# Editing a minibinder against a DUF4871 protein

The target is a DUF4871 domain-containing protein from Bacillaceae.

Target sequence: MKKILAYVLFTLLISSGCSNENEIKELPAVSHNSIEELKTWSPTARTAIELEGKSLNLYGEIGKYALSPDVIRVDTQGKHTWYLWMKPEEKKELLHEKVTIKGISEKDKNEEIYLADTKLVDLSSDEKQSMPYSENALKFIANITPVREGRWKINTYVDNSLLGTTVIEAQPK

Starting minibinder: MLRNDDDEGAFGTPEERRARLFAQYQENLRQYRIEAPDAPEEELARLEKMAGEELARIEARIQQ

Every structure here, and every verdict on whether an edit strengthens, weakens or preserves binding, is computed rather than measured.

## 1. R61K

Q: Any binding penalty from R61K?

A: None; it's a predicted bonus, and this variant becomes the current lead. On the binder's second helix, R61 forms salt bridges with target D108 and E111. Lysine still rests against E111 and pairs with its charge, but lets go of D108. That bridge seems dispensable, though the contacts don't explain the gain.

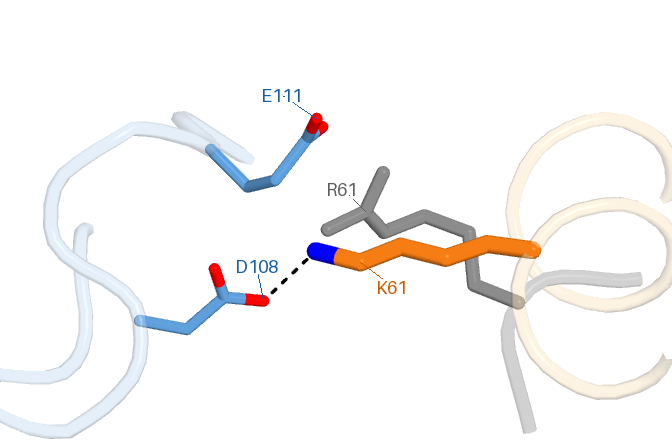
R61K beside target D108 and E111, with the old side chain in gray, the new one in orange and target residues in blue. The close-ups each come from a single predicted structure, whose polar contacts are dashed; the discussion ignores those that don't recur across predictions.

## 2. E54V

Q: Briefly: E54V and binding?

A: The model says it impairs it severely. In the second helix, E54 lies against target I113 and Y114 and hydrogen-bonds to the Y114 backbone. With valine, no reliable binding arrangement emerges, plausibly because its short, nonpolar side chain cannot make that bond.

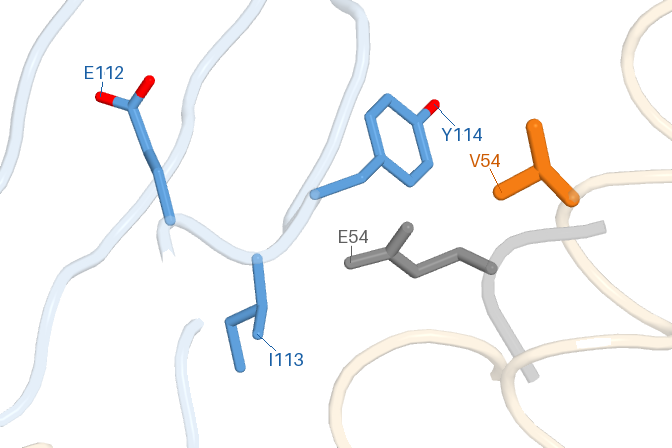
E54V laid onto the earlier design's pose, near target E112, I113 and Y114.

## 3. A36Q

Q: Could A36Q give the binder a tighter hold on the target?

A: No, a much looser hold is predicted. A36 sits in the loop between the binder's helices and touches target K119, while the glutamine variant cannot be placed with confidence. Lysine has a long hydrocarbon stem, so this spot may prefer a nonpolar partner to an amide.

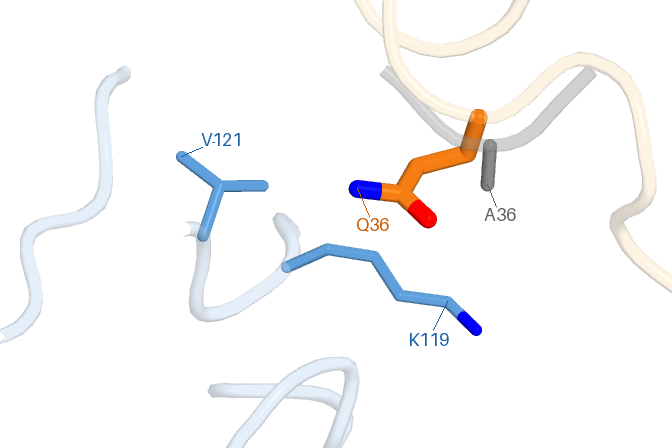
A36Q overlaid on the earlier pose, with target K119 and V121.

## 4. N28Q

Q: So if I introduce N28Q, does binding go down?

A: Yes, predicted binding drops sharply. From the first helix, N28 nestles against target A116 and N143, hydrogen-bonding to the N143 side chain and to the backbones of L115 and N143. Glutamine yields no convincing complex. It offers the same amide one carbon farther out, which probably overshoots this closely spaced network.

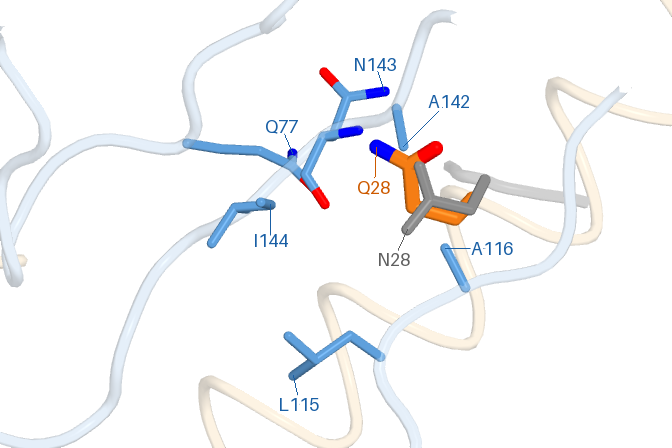
N28Q overlaid on the earlier pose, among target residues including L115, A116 and N143.

## 5. D6L

Q: How is the thermodynamic favourability of binding affected by D6L?

A: It goes down in the model, so the current lead still carries only R61K. D6, in the binder's N-terminal loop, has no lasting contact with the target, yet leucine leaves the binding mode uncertain. The contacts offer no explanation.

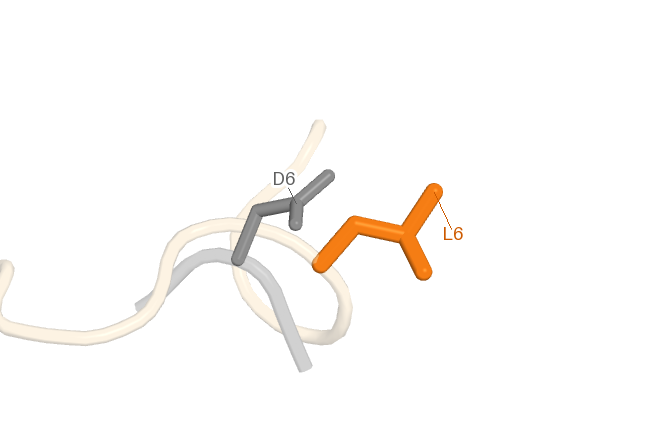
D6L, with no target residue near enough to draw.

## 6. A36F

Q: Any binding penalty from A36F?

A: None; the model finds a bonus, and A36F joins R61K in the current lead. Where alanine meets only target K119, phenylalanine also reaches V121. The ring probably suits the greasy surface formed by the valine and the lysine's stem.

Other contacts shift too. Binder E43 gains a salt bridge with target K119, the backbone of binder A23 hydrogen-bonds to target Q77, and binder Q24 settles against target T145. Meanwhile, binder N28 loses its bond to the target's L115 backbone, and binder Y32 parts from target K98 and K119.

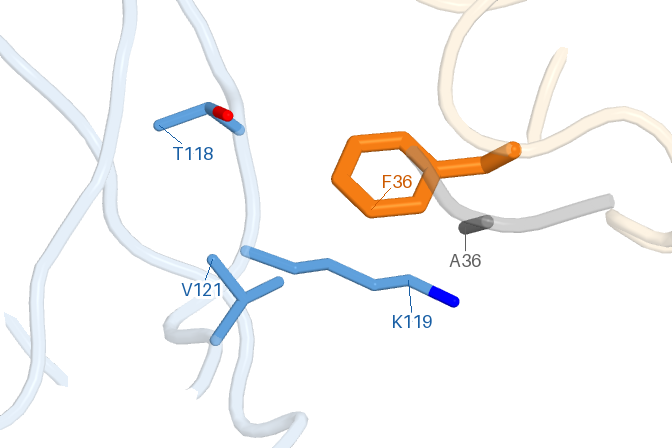
A36F with target T118, K119 and V121.

## 7. E27N

Q: Briefly: E27N and binding?

A: Essentially no predicted effect, so the current lead keeps E27. This first-helix glutamate leans on target Q77 and N143. The shorter asparagine leaves N143 but stays against Q77 and hydrogen-bonds to it.

Nearby, binder N28 trades its bond to the target's N143 side chain for one to the L115 backbone. Binder R20 and A23 lose their hydrogen bonds to the target's V147 backbone and Q77, respectively. The gains and losses appear to cancel.

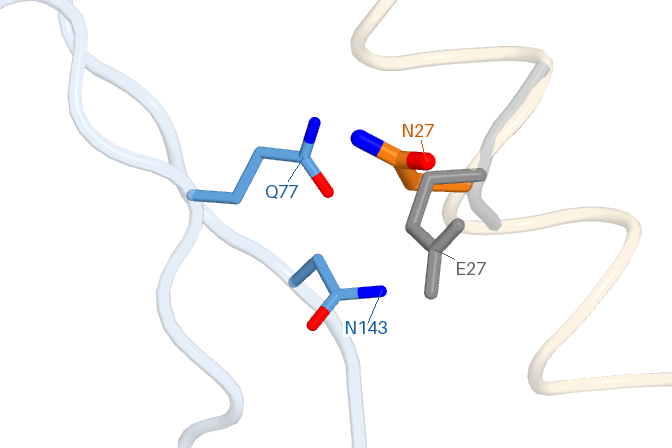
E27N beside target Q77 and N143.

## 8. Y25L

Q: Could Y25L give the binder a tighter hold on the target?

A: No, the computed hold is far looser. Y25, in the first helix, lies across target Y114 and L115 and hydrogen-bonds to the Y114 backbone. The leucine variant finds no dependable fit. Leucine is hydrophobic but has neither ring nor hydroxyl, and either loss could matter.

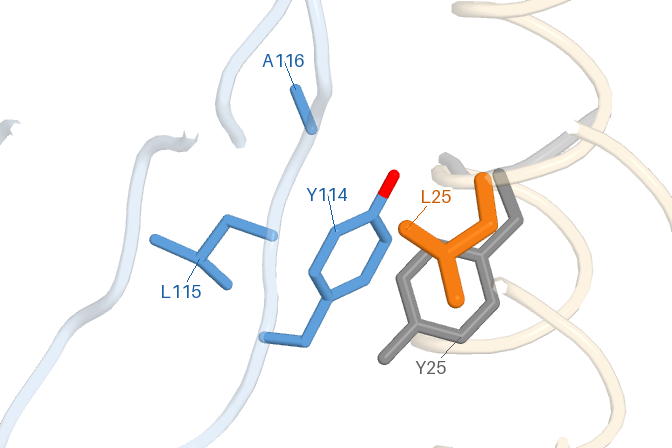
Y25L with target Y114, L115 and A116.

## 9. E54M

Q: So if I introduce E54M, does binding go down?

A: Yes, it drops steeply in the prediction, and no trustworthy complex forms. Methionine should be long enough to reach target I113 and Y114, as glutamate does, but it is a poor hydrogen-bond partner. Together with E54V, this suggests that nonpolar contact cannot replace the bond to the Y114 backbone.

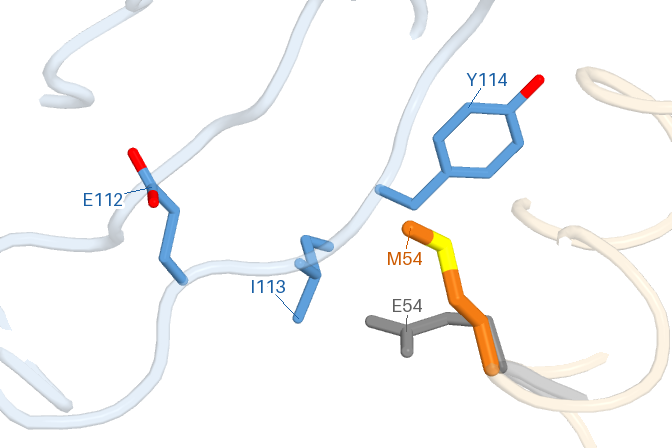
E54M overlaid on the earlier pose, near target E112, I113 and Y114.

## 10. Y25F

Q: How is the thermodynamic favourability of binding affected by Y25F?

A: It is predicted to go down a long way. Phenylalanine retains the ring that meets target Y114 and L115, yet the model cannot settle on a placement. Only the hydroxyl is missing, which points to its hydrogen bond with the Y114 backbone as the feature that both this variant and Y25L lack.

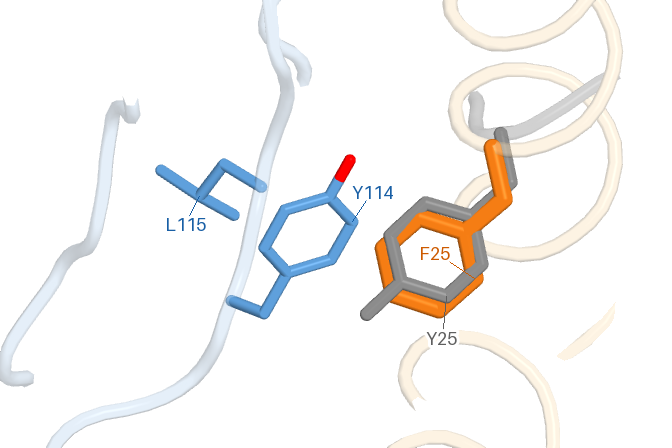
Y25F beside target Y114 and L115.

## 11. R17G

Q: Any binding penalty from R17G?

A: None is predicted, and no bonus either, so the edit is not kept. In the first helix, R17 touches target V147 and R148, and glycine gives up those contacts. It also removes a positive charge close to that of R148, so relief from repulsion may offset the lost packing. Elsewhere, binder R57 gains a hydrogen bond to the target's E112 backbone, and binder Q24 stops packing against target T145.

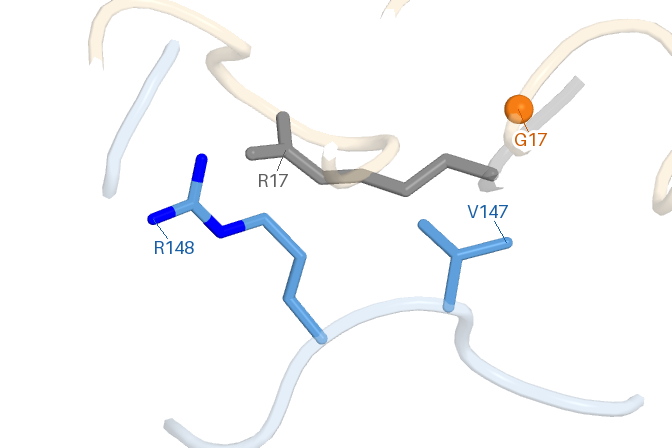
R17G with target V147 and R148.

## 12. Y32W

Q: Briefly: Y32W and binding?

A: It badly impairs modelled binding. Y32, late in the first helix, rests on target D117 and T118, whereas tryptophan gives no well-defined complex. Being aromatic is apparently not enough, and the larger double ring may not fit the space.

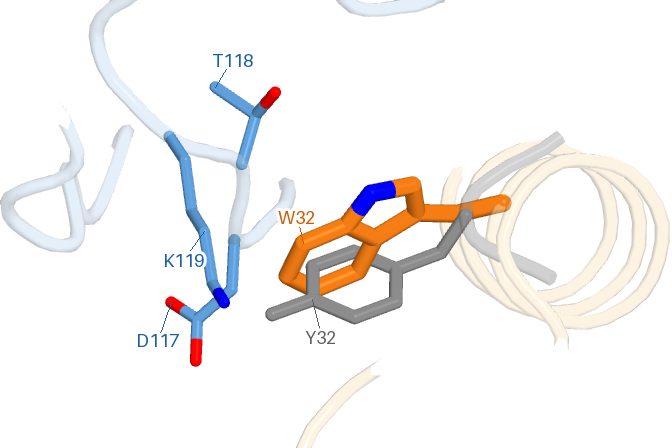
Y32W overlaid on the earlier pose, with target D117, T118 and K119.

## 13. Y32R

Q: Could Y32R give the binder a tighter hold on the target?

A: No, a far looser hold is expected. Arginine could in principle pair with target D117, but the variant has no clear docking position. Taken with Y32W, this suggests that the surface at D117 and T118 favors tyrosine's particular shape over extra bulk or an opposite charge.

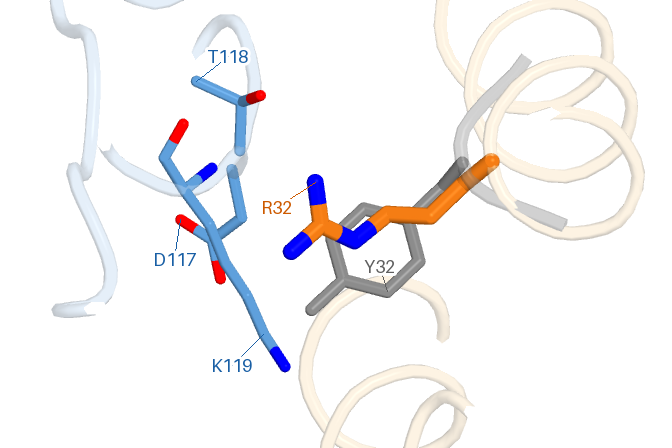
Y32R overlaid on the earlier pose, with target D117, T118 and K119.

## 14. A51E

Q: So if I introduce A51E, does binding go down?

A: Yes, computed binding drops, and alanine stays. In the second helix, A51 only grazes target Y114, while glutamate presses against it.

Binder Q24 swaps a backbone partner on the target, L115 for N143, and loses its packing against T145. Binder A23 loses its bond to target Q77, though binder F36 picks up target T118. A larger, charged group beside the Y114 ring may nudge the interface into a poorer fit.

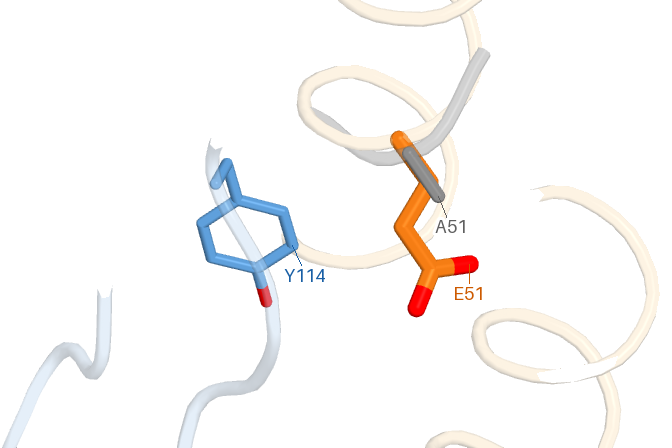
A51E beside target Y114.

## 15. F36R

Q: How is the thermodynamic favourability of binding affected by F36R?

A: It falls heavily in the model, so the current lead keeps F36. The ring covers target K119 and V121, but with arginine the binder's position is unresolved. The edit probably sacrifices nonpolar packing while bringing a like charge toward K119. As with glutamine, a polar side chain fares poorly in this loop position.

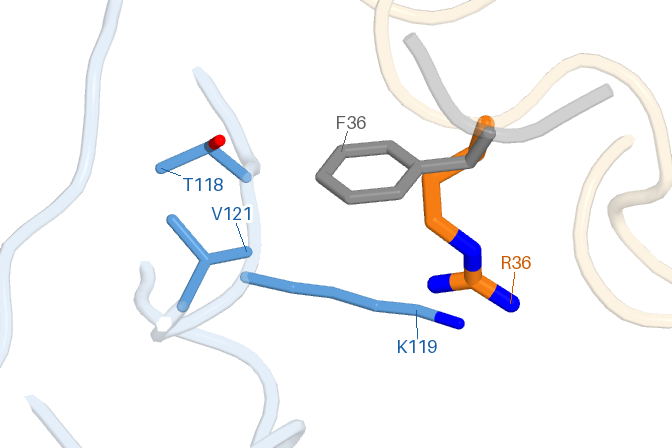
F36R overlaid on the earlier pose, with target T118, K119 and V121.

## 16. E54D

Q: Any binding penalty from E54D?

A: Yes, a large predicted penalty, with no credible bound arrangement. Aspartate keeps glutamate's charge but is one carbon shorter. It probably cannot span target I113 and Y114 to reach the Y114 backbone, which implies that length matters along with polarity.

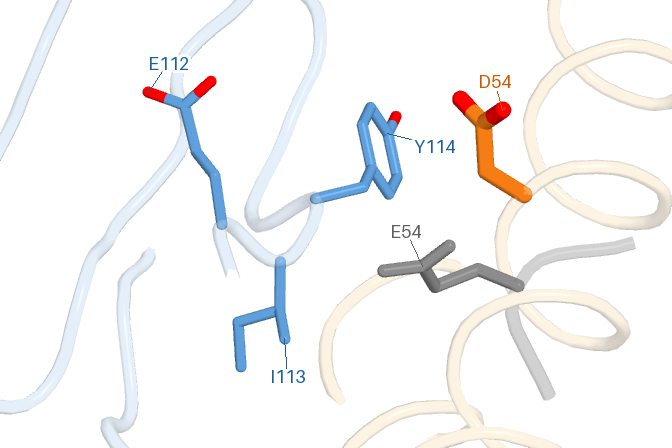
E54D near target E112, I113 and Y114.

## 17. M50V

Q: Briefly: M50V and binding?

A: It improves predicted binding, and M50V joins R61K and A36F in the current lead. Both side chains sit against target Y114 from the second helix, so the contacts alone don't account for the gain. One possibility is that compact valine gives up less freedom of motion on binding than flexible methionine does.

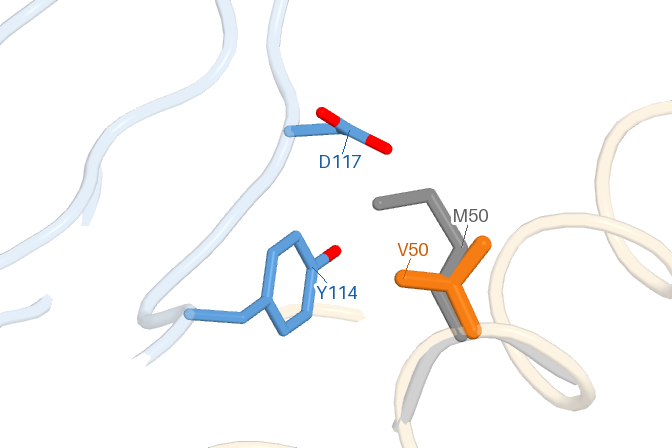
M50V with target Y114 and D117.

## 18. E54Q

Q: Could E54Q give the binder a tighter hold on the target?

A: No, the modelled hold stays similar, and the current lead keeps E54. Glutamine preserves both the packing against target I113 and Y114 and the hydrogen bond to the Y114 backbone. Set beside valine, methionine and aspartate, it suggests that this position needs a hydrogen-bonding tip at glutamate's length, with the charge optional.

Elsewhere, binder Q24 gains a hydrogen bond to target T145, binder F36 meets target T118, and binder R46 nears the like-charged target K98. Binder R17 and K61 stop packing against target R148 and E111, respectively, and binder R20 loses a salt bridge with target D75.

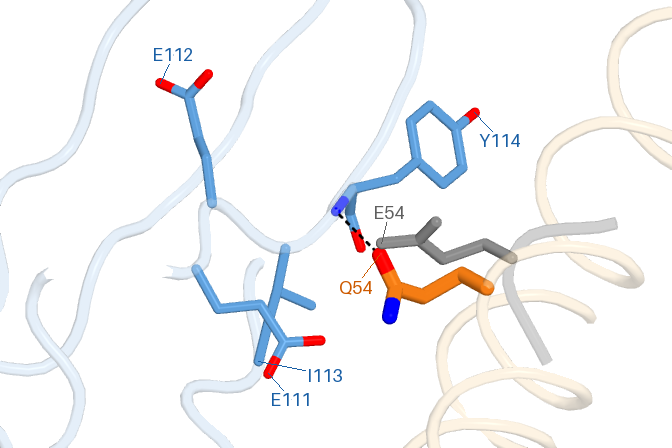
E54Q with target E111, E112, I113 and Y114.

## What this target wants from a binder

The best design overall carries A36F, M50V and R61K. It is predicted to bind far better than the starting design, and its interface is modelled with confidence.

Final sequence: MLRNDDDEGAFGTPEERRARLFAQYQENLRQYRIEFPDAPEEELARLEKVAGEELARIEAKIQQ

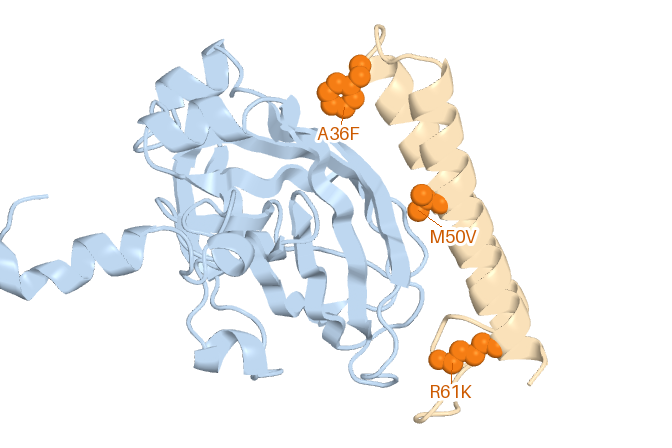
The whole final complex, with the target in pale blue, the binder in pale orange and side chains that differ from the start as orange spheres.

The predictions favor a binder that hydrogen-bonds to the backbone of the target's strands through side chains of closely matched length. That means tyrosine at binder position 25 and glutamate or glutamine at 54, both reaching target Y114, along with asparagine at 28 for target N143.

Around those anchors, they favor well-fitted packing: tyrosine at 32 against target D117 and T118, phenylalanine at 36 over target K119 and V121, and valine at 50 on target Y114. Alanine does better than glutamate at 51, and lysine does better than arginine at 61, opposite target E111. Binder positions 17 and 27 look more forgiving, accepting glycine and asparagine, respectively.

The predictions argue against removing the hydroxyl at 25, lengthening 28, and making 54 shorter or nonpolar. They also disfavor tryptophan or arginine at 32, long polar side chains at 36 and, for unclear reasons, leucine at 6. At the hydrogen-bonding anchors, even edits as mild-looking as Y25F, N28Q and E54D carry a large predicted cost.